A glutamine on a helix near the C terminus, flanked by glutamates and leucines, marks this site on LOT6, an NAD(P)H-dependent FMN reductase from Saccharomyces. The binder is a nanobody (VHH).

Target sequence: MKVGIIMGSVRAKRVCPEIAAYVKRTIENSEELIDQKLKIQVVDLQQIALPLYEDDDELIPAQIKSVDEYADSKTRSWSRIVNALDIIVFVTPQYNWGYPAALKNAIDRLYHEWHGKPALVVSYGGHGGSKCNDQLQEVLHGLKMNVIGGVAVKIPVGTIPLPEDIVPQLSVHNEEILQLLASCIETTRNK

Starting nanobody: EVQLVESGGGLVQPGGSLRLSCAASGFTFGLFFMSWVRQAPGKGLEWVAVISGNRGKTDYVDSVKGRFTISRDNAKKSLYLQMNSLRAEDTAVYYCARVFPGILKPLRGRITVRGQGTLVTVSS

Predicted starting complex, target first:
Amino acid sequence: MKVGIIMGSVRAKRVCPEIAAYVKRTIENSEELIDQKLKIQVVDLQQIALPLYEDDDELIPAQIKSVDEYADSKTRSWSRIVNALDIIVFVTPQYNWGYPAALKNAIDRLYHEWHGKPALVVSYGGHGGSKCNDQLQEVLHGLKMNVIGGVAVKIPVGTIPLPEDIVPQLSVHNEEILQLLASCIETTRNK
Amino acid sequence: EVQLVESGGGLVQPGGSLRLSCAASGFTFGLFFMSWVRQAPGKGLEWVAVISGNRGKTDYVDSVKGRFTISRDNAKKSLYLQMNSLRAEDTAVYYCARVFPGILKPLRGRITVRGQGTLVTVSS
């Protein structure tokens, strides 16, 4: 069972890798989930570098039935990455009351690949990114994902990397993350 | 496959005590927030108490604070509600519930699985 952690920030200086690493460690260190034999893939949208502007495609993503029908090679590679995931954990900052444009762009490139996949949202920010979290969950619901829920991670703003004394405090969210992931696993195994 | 089975309800006089139990199966019990909710005759569901998986965080509706204690035993996959100083207004069907934490209020979340309930009647 493959869990994808999608990092939604593509800024050069960003906290997102630290939050994604925290989420990954929390899953890997869970004695309760060790029997699930989870494979975790961290997916960095900065490295994938999907272009915003699409060339003259004749088909919109909703009309595409197989990966070969995407005209753009980066989109085909992205489709293959998403198709290989059983569970998706979105890790995203709150930017201007919402989620980053790069994350929306990655979501918009595909359609059928999202359908029926369990998802949870880990937002972060000075107030936990709760507005971003709610909005992204609404979008994922519209994509017919099985949206399990979200976690809002409060962090100090303006400091990259996170202060050393803040990183251990992230563990207050362990139970929430693990509970939501356990529900994603239940949904996947019951299909 | 996920099952929650409540027990321990009954008839009790005002001022008395009861202990409710809930046996859980079919999921990794220790990872989930668990709750007791109740439904009085002719009323909707009311949240009563919640406990985190590590038993470090609890919360209660104001009307039961100081009288009710939620607890769990993760090894036995069991949830408990100790109810003391019972009042007529506590008369309800009590449900064991698995809940997701809310984003803004982690200890007050959405019910995802609920048992069949156990009736508590407080009457003289």

Every structure and binding verdict here is computed, and none is measured. Each variant is made from the best design so far, the incumbent, and compared with it. Mutations are always in the binder, and numbering runs sequentially along each chain.

## Variant 1: V99L

What's the likely effect of V99L, in CDR3?

Result: Likely a loss in predicted binding. Neither the start nor this variant docks convincingly, so contacts cannot explain the difference. V99 stays.

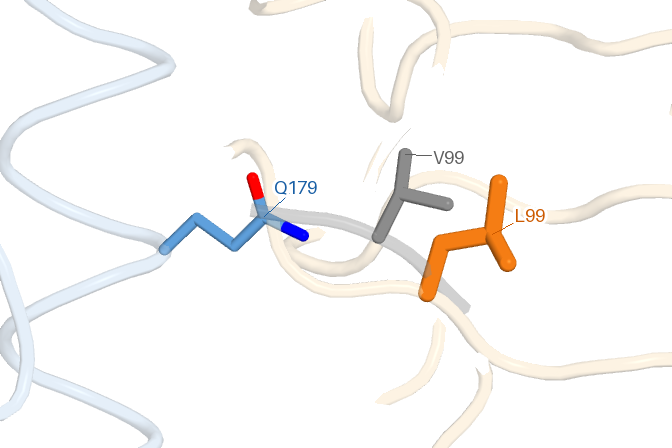
V99L beside target Q179, with the old side chain gray, the new one orange and the target's residues blue. These views use one predicted model apiece and draw its polar contacts as dashes; only those that persist from model to model count as bonds in the text.

## Variant 2: F100V

Can you tell me whether F100V, in CDR3, damages the interface?

Result: No, predicted binding benefits greatly. The nanobody now adopts a defined pose, with V100 just grazing target I148, Q179 and L180. Such light contact suggests that the gain comes from removing a ring too bulky to fit. F100V is carried forward.

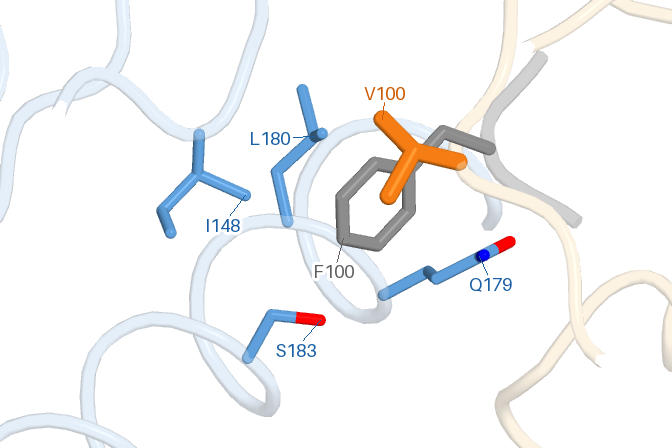
F100V with target I148, Q179, L180 and S183.

## Variant 3: F32H

Does F32H, in CDR1, leave the target bound more firmly than the incumbent does?

Result: No, less firmly, by prediction. Binder F32 rests against target Q179 and A182. Histidine keeps Q179 and hydrogen-bonds to target S183, but leaves A182 to binder L31, while binder T28 parts from target E32. The new bond apparently cannot replace the phenyl ring's packing, and F32 stays.

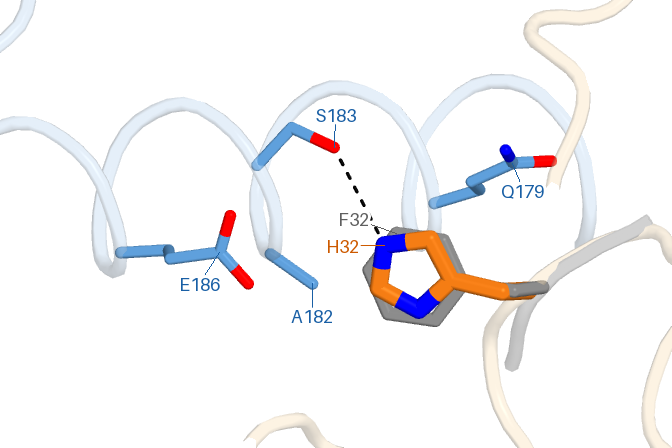
F32H with target Q179, A182, S183 and E186.

## Variant 4: F33Y/V99H

Is F33Y/V99H, spanning CDR1 and CDR3, neutral for binding?

Result: No, it's predicted to be beneficial. Tyrosine preserves the ring's packing against target E175, E176 and Q179 and the backbone hydrogen bond to Q179, and adds a hydrogen bond to E176. H99 only brushes Q179, losing the backbone bond V99 makes, while binder P101 gains contact with target L180. The new hydroxyl plausibly helps, but neither mutation is tested alone. Both are carried forward.

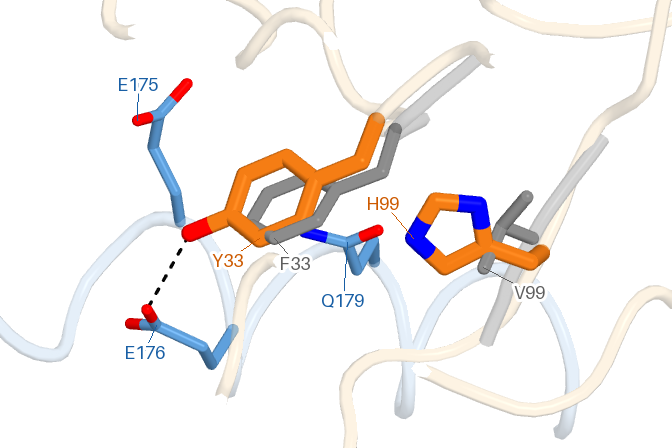
F33Y/V99H with target E175, E176 and Q179.

## Variant 5: Y33D

Give me a call on Y33D, in CDR1: keep, cut, or indifferent?

Result: Cut; predicted binding worsens sharply. No reliable pose remains. Aspartate removes the ring lying across target E175, E176 and Q179, and its negative charge probably repels the two glutamates.

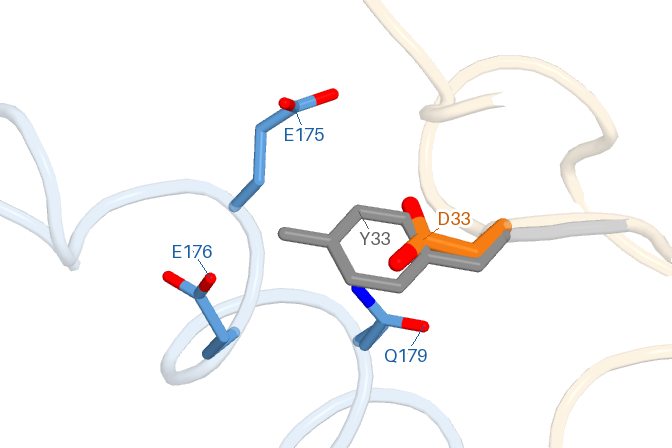
Y33D laid onto the earlier pose, with target E175, E176 and Q179.

## Variant 6: P106A

What is P106A, in CDR3, likely to do?

Result: A large loss in binding is predicted. Binder P106 sits against target E176, and with alanine the nanobody has no dependable placement. Proline restricts the backbone, so it may shape the loop as well as supply a contact. It is retained.

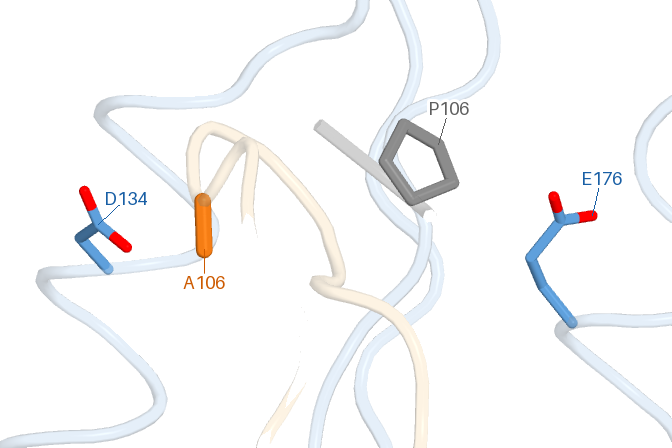
P106A laid onto the earlier pose, with target D134 and E176.

## Variant 7: N54D

Would N54D, in CDR2, damage the interface?

Result: No, predicted binding holds about level. Either residue touches target E175 and makes a backbone hydrogen bond to it. Aspartate brings a like charge close to E175 at no evident cost, perhaps because the backbone bond survives. The incumbent keeps N54.

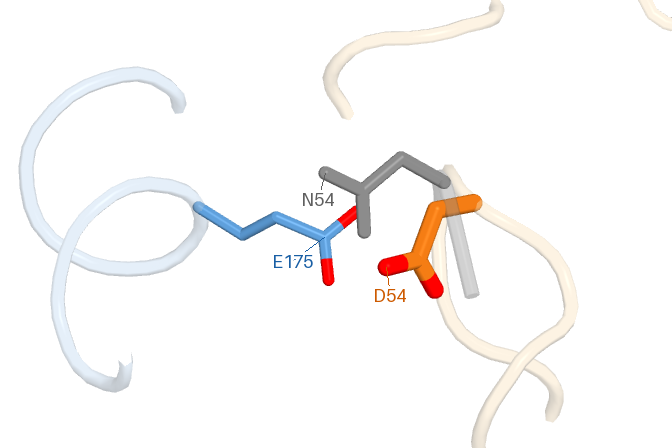
N54D beside target E175.

## Variant 8: R55T/I103D

I'm curious: does R55T/I103D give a firmer hold on the target?

Result: No, the modelled hold is far weaker. Position 55, in CDR2, has no lasting contact either way. In CDR3, I103 nestles against target S130, N133 and G150, whereas aspartate only skims target Q179. The pose shifts: binder L31 and G102 gain backbone bonds to Q179, but Y33 loses its own, along with its contacts to target E176. Lost isoleucine packing is the likelier cause, though the pair cannot be separated. Neither mutation is kept.

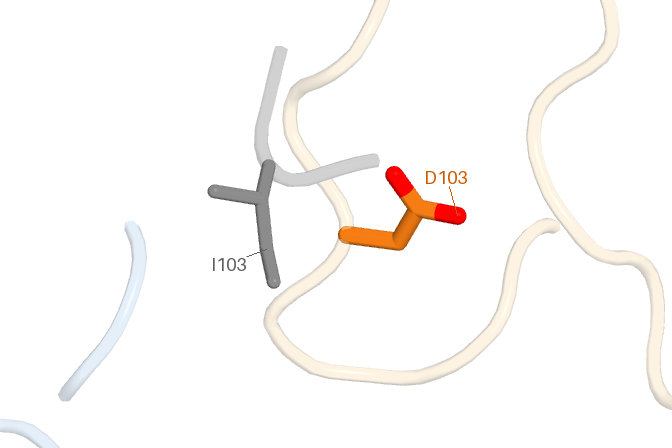
I103D, with the old binder laid onto the new pose and no target residue near enough to draw.

## Variant 9: F32R

Is F32R, in CDR1, a neutral change?

Result: No, it's predicted to be highly detrimental. The variant finds no convincing pose. A flexible, charged arginine seems a poor substitute for a flat ring against target Q179 and A182, even with acidic E186 nearby. F32 remains.

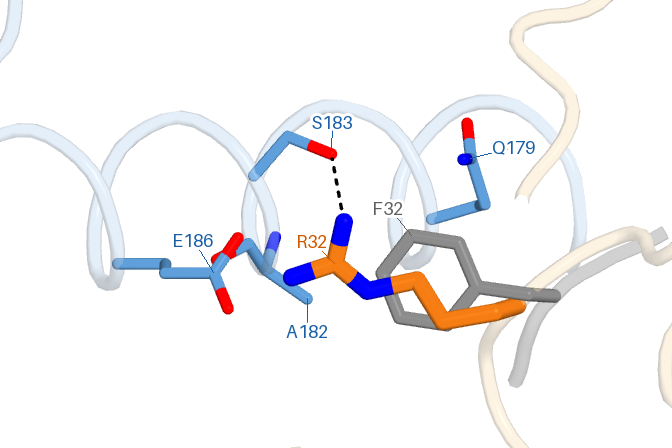
F32R with target Q179, A182, S183 and E186.

## Variant 10: T28D/L31F

What's the call on T28D/L31F, both in CDR1: keep, cut, or indifferent?

Result: Cut; computed binding is much worse. In the incumbent, T28 touches target E32, and L31 fits against target E32, L33 and L178. The variant cannot be placed reliably. Aspartate may repel E32, phenylalanine may crowd the leucines, or both.

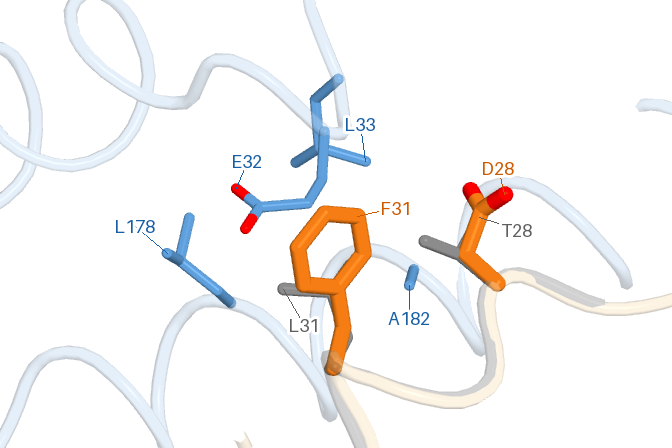
T28D/L31F laid onto the earlier pose, with target E32, L33, L178 and A182.

## Variant 11: L104R

What's the likely effect of L104R, in CDR3?

Result: Likely a gain in predicted binding. Leucine hardly reaches target S130. Arginine lies against it, hydrogen-bonds to it and forms a salt bridge with target D134. A long, positive side chain appears to suit this polar, acidic patch, and L104R joins the incumbent.

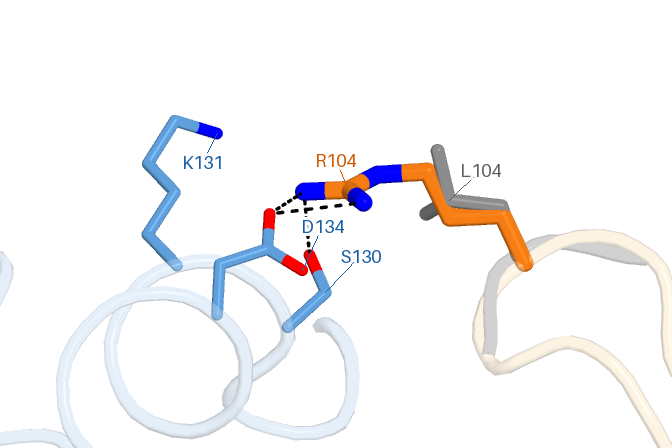
L104R with target S130, K131 and D134.

## Variant 12: Y33T/R98H

Can you tell me whether Y33T/R98H, in CDR1 and CDR3, harms the interface?

Result: Yes, predicted binding suffers badly. No trustworthy pose emerges. Threonine is probably too short to cover target E175, E176 and Q179 as tyrosine does, and histidine, mostly uncharged, is unlikely to preserve R98's salt bridge with target E186. Either could be responsible, and both are dropped.

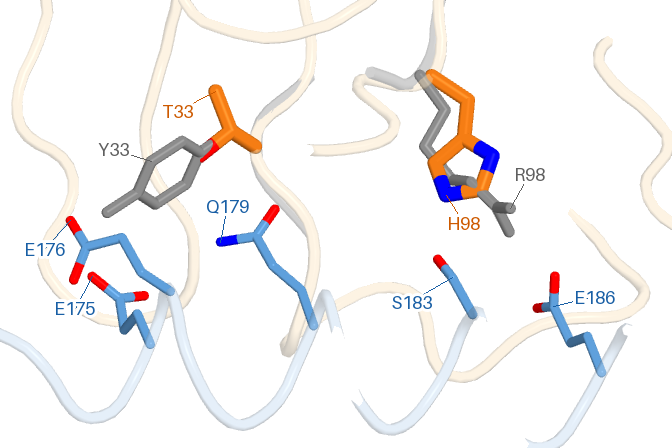
Y33T/R98H laid onto the earlier pose, with target E175, E176, Q179, S183 and E186.

## Variant 13: Y33R

Does Y33R, in CDR1, leave the target more firmly bound?

Result: No, far less firmly, by prediction. Arginine complements the charge of target E175 and E176, yet the nanobody loses its defined placement. Since aspartate also fares badly here, the ring's shape seems to matter more than charge. Y33 stays.

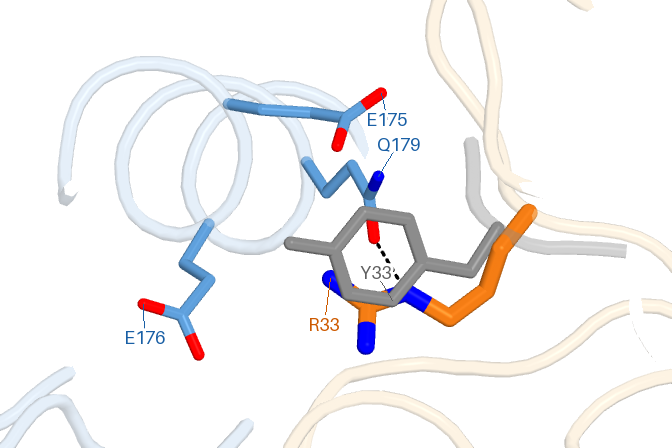
Y33R with target E175, E176 and Q179.

## Variant 14: F32N/R110W

Is F32N/R110W neutral as far as binding goes?

Result: No, it's predicted to be detrimental. In CDR1, asparagine touches and hydrogen-bonds to target Q179 but gives up A182. In CDR3, tryptophan merely grazes target I148, whose backbone accepts a hydrogen bond from R110. Binder R55 and H99 gain hydrogen bonds, while V100 and P101 lose their packing against target L180. The new polar contacts apparently fail to compensate, though blame cannot be assigned to one mutation. Neither is kept.

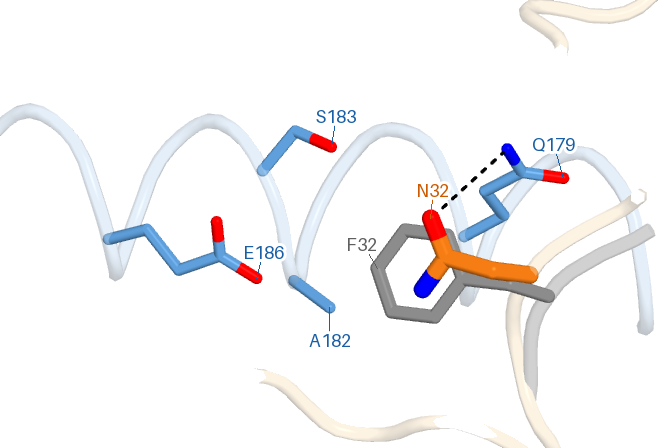
F32N with target Q179, A182, S183 and E186.

## Variant 15: L31V

Give me a call on L31V, in CDR1: keep, cut, or indifferent?

Result: Cut; predicted binding worsens. Valine still meets target E32 and L178 and picks up Q179, but no longer reaches target L33. Binder N54 and R104 also lose packing against target E175 and S130, respectively. Leucine's extra length probably fills this hydrophobic spot better.

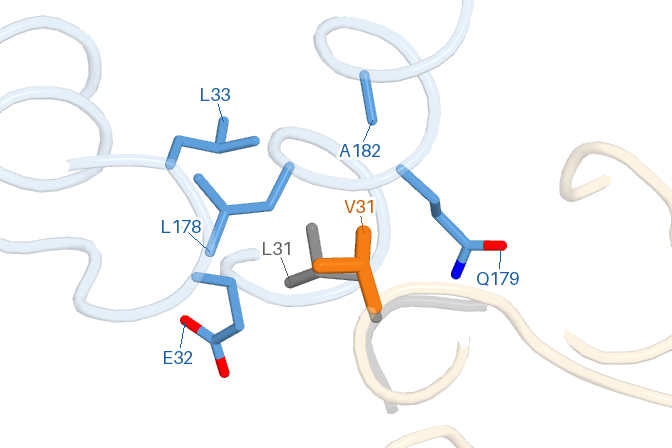
L31V with target E32, L33, L178, Q179 and A182.

## Variant 16: L31G/R104T

What is L31G/R104T, in CDR1 and CDR3, likely to do?

Result: A large loss in binding is expected. The variant has no settled pose. Glycine offers no side chain to target E32, L33 and L178, and threonine cannot form a salt bridge with target D134. Their separate costs are unknown, and the incumbent stands.

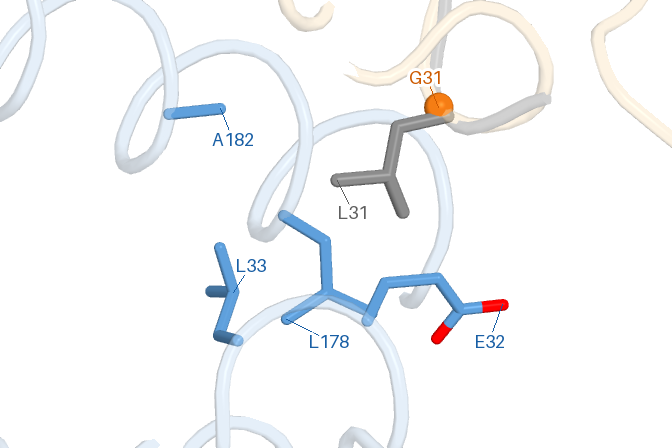
L31G laid onto the earlier pose, with target E32, L33, L178 and A182.

## What does this target want from a binder?

The best design carries F33Y/V99H/F100V/L104R. It ranks far above the start and has a confidently predicted interface.

Final nanobody: EVQLVESGGGLVQPGGSLRLSCAASGFTFGLFYMSWVRQAPGKGLEWVAVISGNRGKTDYVDSVKGRFTISRDNAKKSLYLQMNSLRAEDTAVYYCARHVPGIRKPLRGRITVRGQGTLVTVSS

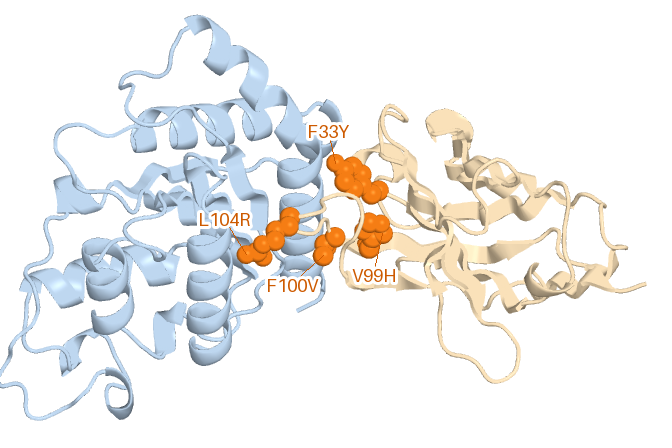
The whole final complex, with the target pale blue, the binder pale orange and side chains that differ from the start as orange spheres.

The predictions favor close packing along the target helix around Q179. In CDR1, that means leucine at 31 against target L33 and L178, phenylalanine at 32 against Q179 and A182, and tyrosine at 33 across E175, E176 and Q179. In CDR3, compact V100 and P101 cover target L180, P106 meets target E176, and hydrophobic I103 rests by target S130, N133 and G150.

Polar contacts complete the modelled interface. Binder R98 and R104 pair with target E186 and D134, R110 bonds to the backbone of target I148, and binder G53 and N54 make backbone bonds to target E175. Of these arginines, only R104 has its benefit isolated.

The predictions disfavor a bulky ring at binder position 100, polar or charged replacements for F32, either charge at 33, a shorter side chain at 31 and alanine at 106. Paired mutations also cast doubt on aspartate at 28 and 103. Complementary charge appears useful where it adds a contact, as at 104, but not where it displaces a well-packed ring.